# Designing a nanobody against YunG

The target is YunG from Bacillus: MDNVKKKQIYDMLIKSWSIETSLKWTSENPAKGQCGVTALVVQEIYGGKIKKMKVGEVWHFYNFIGGQRVDFTETQFNEKLKYMGVESNREEAFADTAEKQYGILKEKITKELKLSFDS

The starting nanobody, numbered sequentially along its chain: QVQLVESGGGLVQAGGSLRLSCAASGRTSGFNQMGWFRQAPGKEREFVAAISLIDGSTYYADSVKGRFTISRDNAKNTVYLQMNSLKPEDTAVYYCAASIYAIIMTSPSDYDYWGQGTQVTVSS

Predicted starting complex, target first:
Amino acid sequence: MDNVKKKQIYDMLIKSWSIETSLKWTSENPAKGQCGVTALVVQEIYGGKIKKMKVGEVWHFYNFIGGQRVDFTETQFNEKLKYMGVESNREEAFADTAEKQYGILKEKITKELKLSFDS
Amino acid sequence: QVQLVESGGGLVQAGGSLRLSCAASGRTSGFNQMGWFRQAPGKEREFVAAISLIDGSTYYADSVKGRFTISRDNAKNTVYLQMNSLKPEDTAVYYCAASIYAIIMTSPSDYDYWGQGTQVTVSS
Repeated sequence: MDNVKKKQIYDMLIKSWSIETSLKWTSENPAKGQCGVTALVVQEIYGGKIKKMKVGEVWHFYNFIGGQRVDFTETQFNEKLKYMGVESNREEAFADTAEKQYGILKEKITKELKLSFDS
Repeated sequence: QVQLVESGGGLVQAGGSLRLSCAASGRTSGFNQMGWFRQAPGKEREFVAAISLIDGSTYYADSVKGRFTISRDNAKNTVYLQMNSLKPEDTAVYYCAASIYAIIMTSPSDYDYWGQGTQVTVSS
């Protein structure tokens, strides 16, 4: 996944992340608490693997696509992460997110993608 | 706007071969898999094969494994279905479909764009 595509996806995520997709959302930190829901939606659309790592006392979920780390929610953290992630899966990421939050993000991202197809 | 156009259907004897093509046009950069479905008279539309446009992985219905091969041509935005060892029960209208999802989907409801279909008839 090249940097142009990553920026396009991130721009859609920024538009779509809200209090409805994470109770920790703020305008100053829109990615806060979005890692599980984002990893799930990104994997569903773009494939690849889900990975996880500990950040403090909680699991942080992100994507691994085409042999590359893809972490759209790393911007929620004040410091650069030292990635020491392990394999994860959709079941573990779902356990870290509410089904309603996932459904809302999926719907918003899917709508944005279909609009760009039809334009 | 995305358009899918199938070609290559026709009449063939049992044991024969056909190659279907699906040409995609329009804003094709946003869909991440293409697949083939078929529908025989009086039956539900059923999954045949799919290919991820992200990593090239392929999936086949059990009824066609070993006989059918899905492939793609990146230069032409075209997907092919090579059908070998055809049987009368393969007779159907074959539909090309595309999805925004890279994870292989076997349900028609997970595919967003559809071609008009091409008839394949296998005589005994």

All structures and binding outcomes here are computed predictions, not measurements.

## CDR1 and CDR3 at the target's helices

True or false: p.Arg27His/p.Asn32Phe/p.Ile100Phe strengthens predicted binding? In the binder's CDR1, Arg27 contacts target Ser116, Phe117 and Ser119, and Asn32 hydrogen-bonds to the backbone of target Ile45. In CDR3, Ile100 rests against target Thr110 and Phe117.

Result: False; predicted binding weakens. The candidate finds no reliable placement on the target. Lost hydrogen bonds or crowding by the new rings could each contribute.

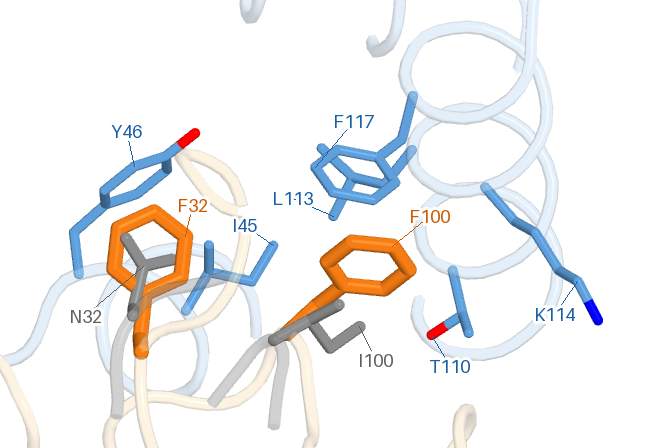
p.Ile100Phe and p.Asn32Phe near target Ile45, Tyr46, Thr110 and Phe117, with old side chains gray, new ones orange and target residues blue. Throughout, dashed lines are the polar contacts of just the one model drawn; the discussion ignores those that don't recur across predictions.

Should p.Met105Lys be considered a downgrade from the parent sequence, the best design so far? The binder's Met105, in CDR3, lies against target Glu44.

Result: No, a large predicted upgrade, and it becomes the parent sequence. Lysine keeps the packing and adds a salt bridge to Glu44, which apparently outweighs the like charge of nearby target Lys106.

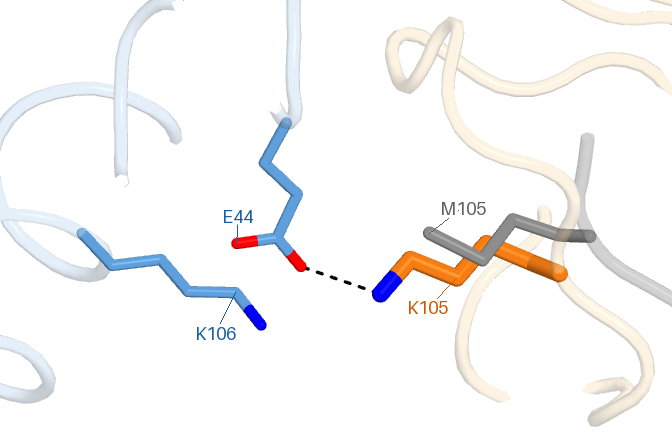
p.Met105Lys with target Glu44 and Lys106.

Before we order p.Gly30Ile, does it hurt predicted binding? The binder's Gly30, in CDR1, only grazes target Phe117.

Result: No, it is essentially neutral in the prediction, and the parent sequence stays. Ile30 makes no lasting contact, while binder Ile100 and Tyr113 lose their packing on Phe117. A larger side chain need not enlarge the interface.

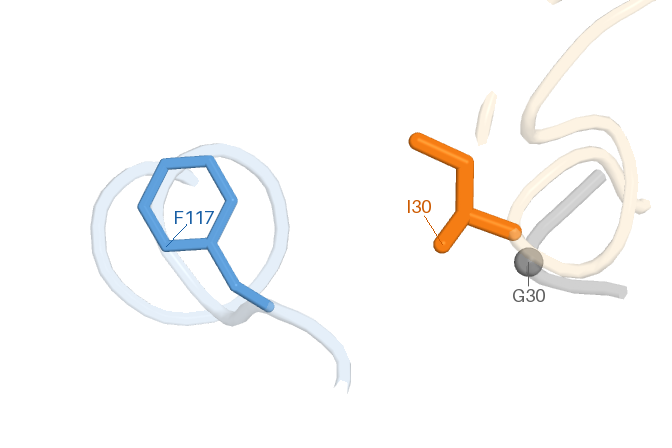
p.Gly30Ile with target Phe117.

Would you expect p.Gly30Leu/p.Ile100Asn/p.Tyr101Lys/p.Asp112Tyr to destabilise the complex? Besides Gly30 and Ile100, this replaces binder Tyr101, which spans target Glu44, Ile45, Lys106 and Thr110, and binder Asp112, which forms a salt bridge with target Lys114.

Result: Yes, the complex is likely much less stable. No trustworthy pose emerges. Making positions 100 and 101 polar plausibly spoils their packing, though no single substitution can be blamed.

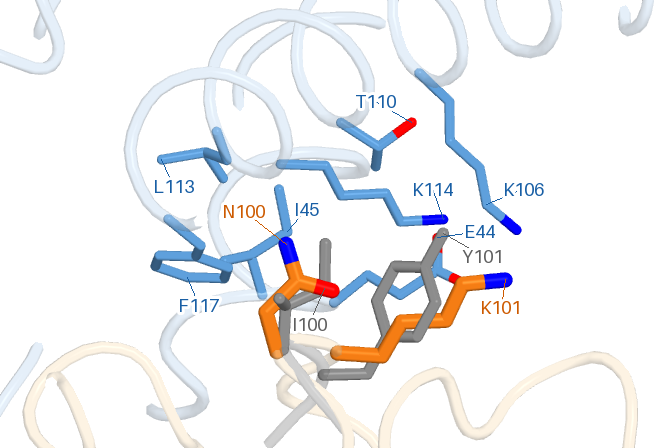
p.Ile100Asn and p.Tyr101Lys laid onto the parent's pose, near target Glu44, Ile45, Lys106 and Thr110.

Is p.Arg27Tyr/p.Tyr101Gly predicted to bind more tightly or more loosely than the parent sequence? Binder Arg27 hydrogen-bonds to the backbone of target Ser116, and Tyr101 covers the patch around target Ile45.

Result: Much more loosely, in the prediction. The pose is again uncertain. Glycine removes the whole ring and makes the loop more flexible, a likely cost, although the change at 27 may also matter.

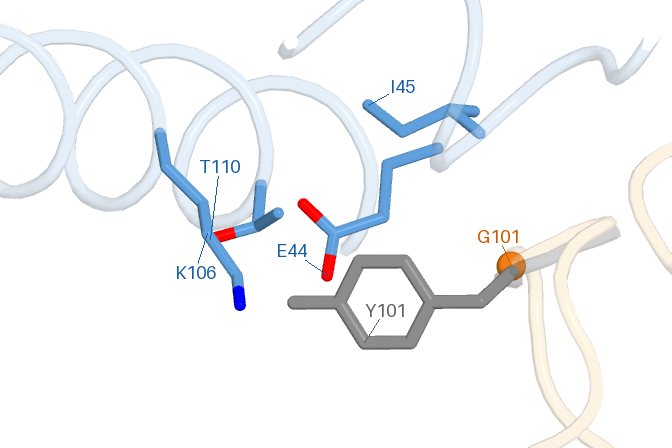
p.Tyr101Gly laid onto the parent's pose, near target Glu44, Ile45, Lys106 and Thr110.

True or false: p.Ser29Asp/p.Tyr101Phe strengthens predicted binding? Binder Ser29, in CDR1, has no regular partner on the target, while Tyr101 touches Glu44, Ile45, Lys106 and Thr110.

Result: True, predicted binding improves, and both substitutions carry forward. Phe101 keeps the same partners, so the hydroxyl looks dispensable. Asp29 stays off the target, and the contacts do not explain the gain.

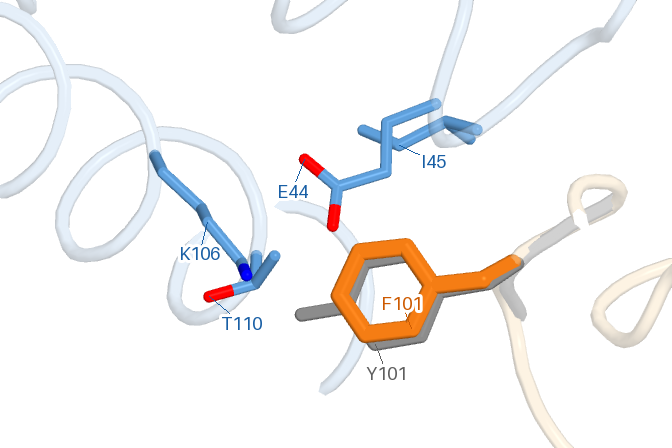
p.Tyr101Phe with target Glu44, Ile45, Lys106 and Thr110.

Is p.Gly30Ile/p.Ile100Val/p.Phe101Ile/p.Tyr113Glu a downgrade? In the binder, Gly30 brushes target Phe117, Ile100 meets Thr110, Phe101 covers the Ile45 patch, and CDR3's Tyr113 hydrogen-bonds to Asp118.

Result: Yes, a large predicted downgrade. Ile30 reaches target Lys114 and Phe117, and Val100 adds Leu113, but Glu113 loses touch and Ile101 retains only Glu44. Hydrophobicity alone may not replace a broad, flat ring at 101.

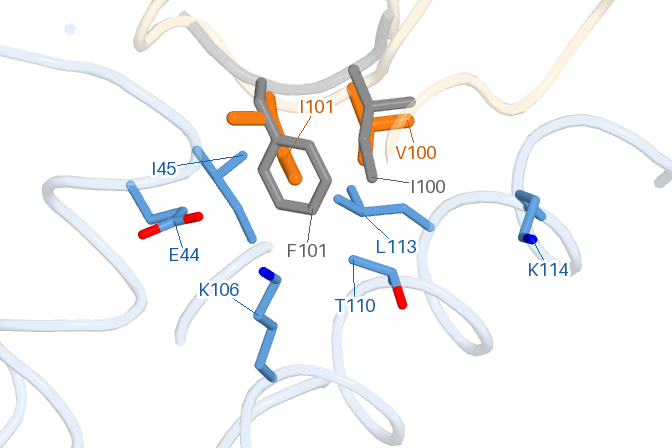
p.Phe101Ile and p.Ile100Val near target Glu44, Ile45, Lys106, Thr110 and Leu113.

## Around target Tyr46 and Lys114

Before we order p.Ile54Lys/p.Asp112Tyr, does it hurt predicted binding? Binder Ile54, in CDR2, skims target Tyr46, and Asp112 pairs with target Lys114.

Result: Yes, predicted binding suffers. Lys54 stays marginal. Tyr112 packs against Thr110 and Lys114 without the salt bridge, and binder Phe101 slips off Thr110. The new packing may not repay those losses, or the charge at 54 may be unwelcome.

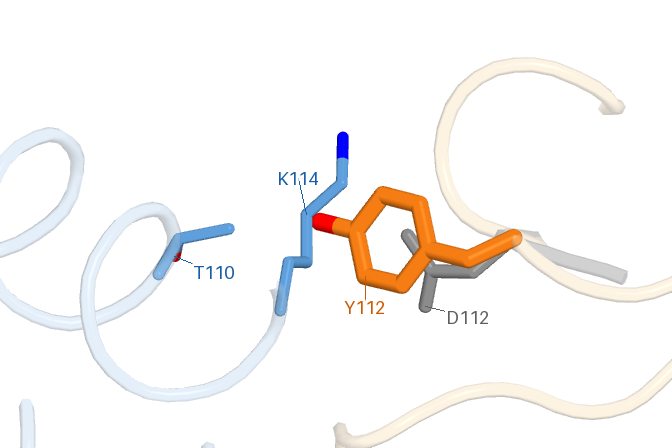
p.Asp112Tyr with target Thr110 and Lys114.

Would you expect p.Asn32Phe alone to destabilise the complex? The binder's Asn32 hydrogen-bonds to the backbone of target Ile45.

Result: Yes, the complex is likely destabilised. Phe32 leans on target Tyr46, but its side chain cannot donate a hydrogen bond. That well-placed polar contact seems worth more than the added ring.

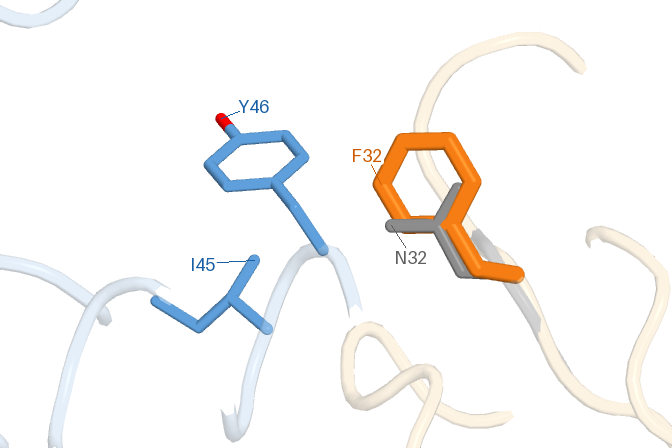
p.Asn32Phe with target Ile45 and Tyr46.

Is p.Gly30Ile/p.Ile54Val/p.Pro108Leu/p.Asp112Trp predicted to bind more tightly or more loosely? Binder Gly30 and Ile54 lightly touch target Phe117 and Tyr46 respectively, CDR3's Pro108 has no stable contact, and Asp112 bridges to Lys114.

Result: More tightly, in the prediction, and it becomes the parent sequence. Ile30 settles on Phe117 and Trp112 on Thr110 and Lys114, while Val54 and Leu108 add no contacts. Tryptophan's large face may repay the lost salt bridge where tyrosine's did not, but the accompanying substitutions differ, so credit is uncertain.

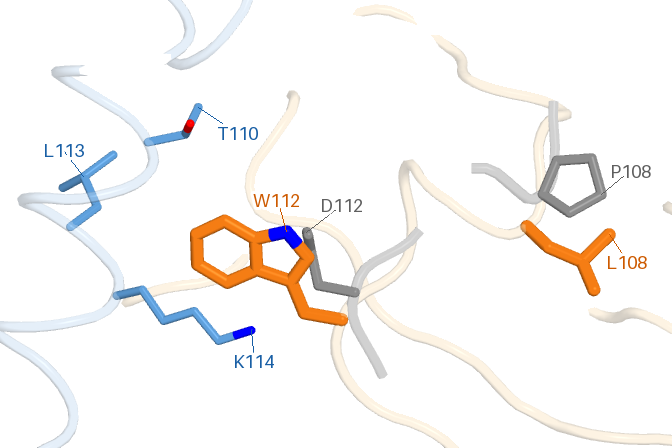
p.Asp112Trp and p.Pro108Leu near target Thr110, Leu113 and Lys114.

True or false: p.Asn32Trp/p.Phe101His/p.Tyr113Trp strengthens predicted binding? Binder Asn32 holds the backbone of target Ile45, Phe101 contacts Glu44, Ile45 and Lys106, and Tyr113 now just brushes Phe117.

Result: False; predicted binding weakens. Trp113 packs on Phe117, but Trp32 gives up the hydrogen bond and only skims Ile45 and Tyr46. The smaller, more polar His101 loses Lys106. Either loss could explain the decline.

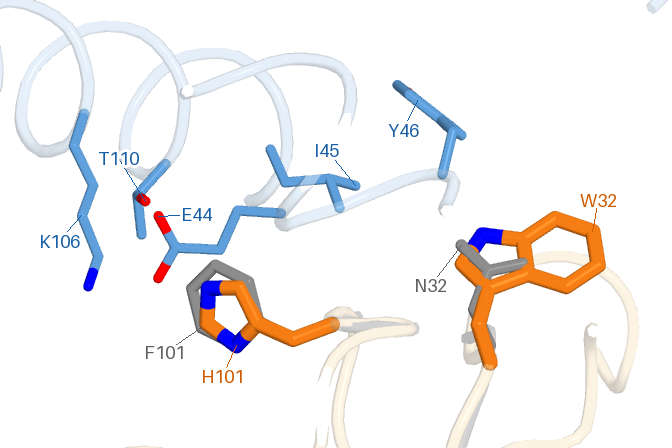
p.Phe101His and p.Asn32Trp near target Glu44, Ile45, Tyr46 and Lys106.

## Around target Ile45 and Phe117

Is p.Arg27Tyr/p.Ile30Asn/p.Asn32Glu a downgrade? In the binder's CDR1, Arg27 now only grazes target Ser116 and Phe117, Ile30 rests on Phe117, and Asn32 bonds to the Ile45 backbone.

Result: Yes, a large predicted downgrade. Tyr27 makes no consistent contact, and Asn30 offers Phe117 a polar neighbour. Glu32 hardly meets Ile45, probably because a carboxylate cannot donate a hydrogen bond as asparagine's amide can.

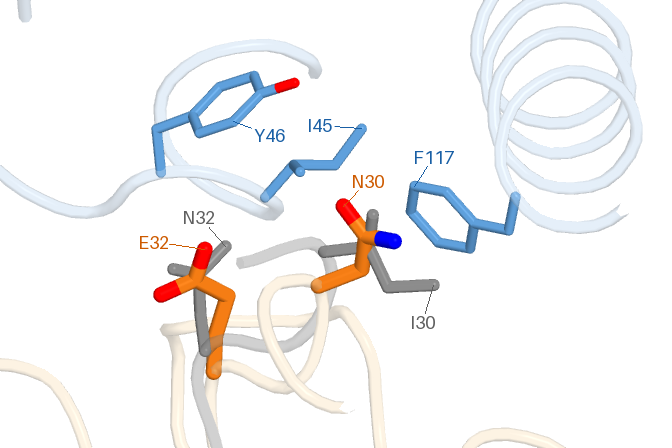
p.Ile30Asn and p.Asn32Glu near target Ile45, Tyr46 and Phe117.

Before we order p.Ile30Ser/p.Ile100Thr/p.Ala102Val/p.Tyr113Phe, does it hurt predicted binding? Binder Ile30 and, faintly, Tyr113 touch target Phe117, while Ile100 now meets Ile45. Ala102, in CDR3, packs on Tyr46 and forms backbone-to-backbone hydrogen bonds with Glu44 and Ile45.

Result: Yes, predicted binding suffers badly. Ser30, Thr100 and Phe113 all contact Phe117. Val102 presses on target Ile45, Tyr46 and Gly47 but loses the bond to Glu44, and binder Asn32 loses its bond too. The branched valine may wedge the backbones apart, though its effect is not isolated.

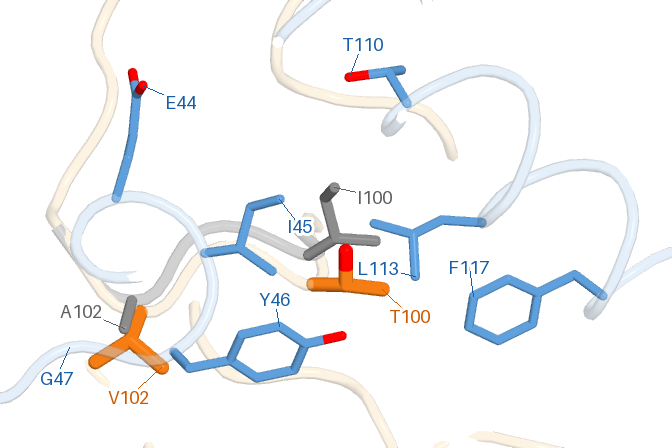
p.Ala102Val and p.Ile100Thr near target Glu44, Ile45, Tyr46, Gly47 and Phe117.

Would you expect p.Phe31Ile to destabilise the complex? In this parent sequence, CDR1's Phe31 has no persistent contact with the target.

Result: No, stability likely stays about the same, and the parent sequence is kept. Ile31 also stays clear of the target, so there is probably little to gain or lose.

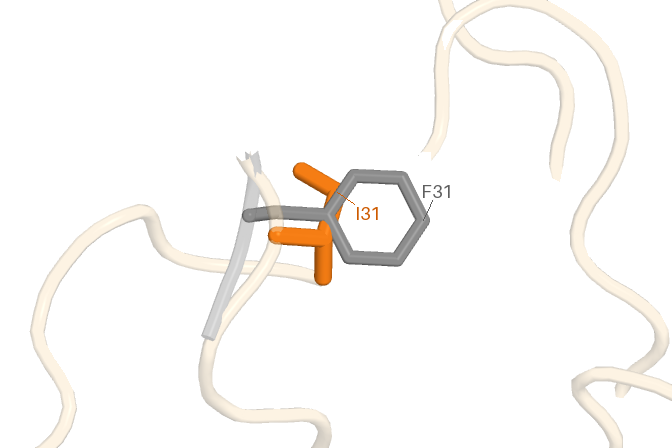
p.Phe31Ile, with no target residue close enough to draw.

Is p.Ile100Val/p.Ile103Ser/p.Tyr113Val predicted to bind more tightly or more loosely? Binder Ile100 touches target Ile45, and Tyr113 skims Phe117. Ile103, in CDR3, packs on Glu44 and Arg90 and shares a backbone hydrogen bond with Glu44.

Result: More tightly, in the prediction, and all three carry forward. Ser103 keeps that bond and adds another to the Glu44 backbone. Val100 meets target Leu113, as binder Ile30 and Trp112 now do, while Val113 and Phe31 pack on Phe117. Smaller side chains may let the loops sit closer.

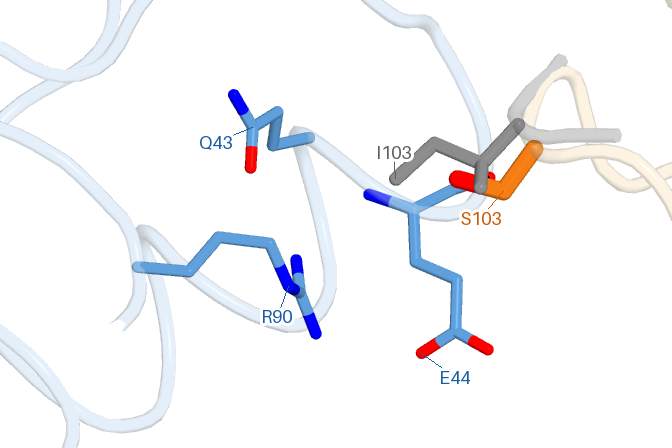
p.Ile103Ser with target Gln43, Glu44 and Arg90.

True or false: p.Trp112Leu strengthens predicted binding? The binder's Trp112 lies across target Thr110, Leu113, Lys114 and Phe117.

Result: False; predicted binding is far weaker. Leu112 keeps only Lys114 and Phe117, and binder Ile30 also loses Leu113. Leucine seems too small to cover this helical surface, and it offers no salt bridge in exchange.

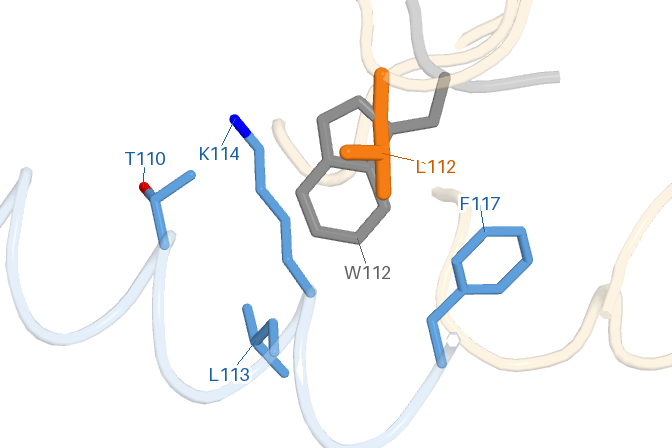
p.Trp112Leu with target Thr110, Leu113, Lys114 and Phe117.

## What YunG wants from a binder

The best design is the p.Ile100Val/p.Ile103Ser/p.Tyr113Val candidate with its inherited substitutions. It has a confidently modelled interface and is predicted to bind far better than the start.

Its sequence is: QVQLVESGGGLVQAGGSLRLSCAASGRTDIFNQMGWFRQAPGKEREFVAAISLVDGSTYYADSVKGRFTISRDNAKNTVYLQMNSLKPEDTAVYYCAASVFASIKTSLSDYWVWGQGTQVTVSS

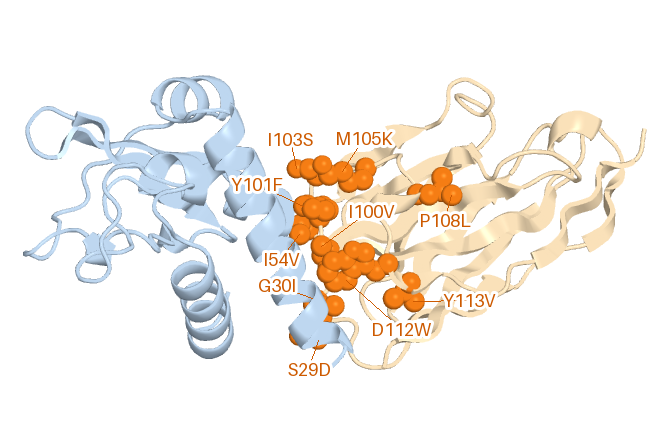
The final complex, with the target pale blue, the binder pale orange and side chains that differ from the start as orange spheres.

Around target Glu44, Ile45 and Tyr46, the predictions favor precise polar contacts. Binder Lys105 supplies a positive charge for Glu44, and Asn32 donates a hydrogen bond to the Ile45 backbone; both are supported by single substitutions. Small residues, Ala102 and Ser103, suit the backbone pairing, with a phenyl ring at 101 covering Glu44, Ile45 and Lys106, though that evidence comes from combined changes.

Along target Thr110, Leu113, Lys114 and Phe117, the predictions favor a broad tryptophan at binder position 112, surrounded by hydrophobic Ile30, Phe31, Val100, Val113 and framework Val2.

They argue against replacing Asn32 or shrinking Trp112 to leucine. Less directly, they discourage losing the phenyl ring at 101, adding bulk at 102, and placing polar side chains at 30 or 100.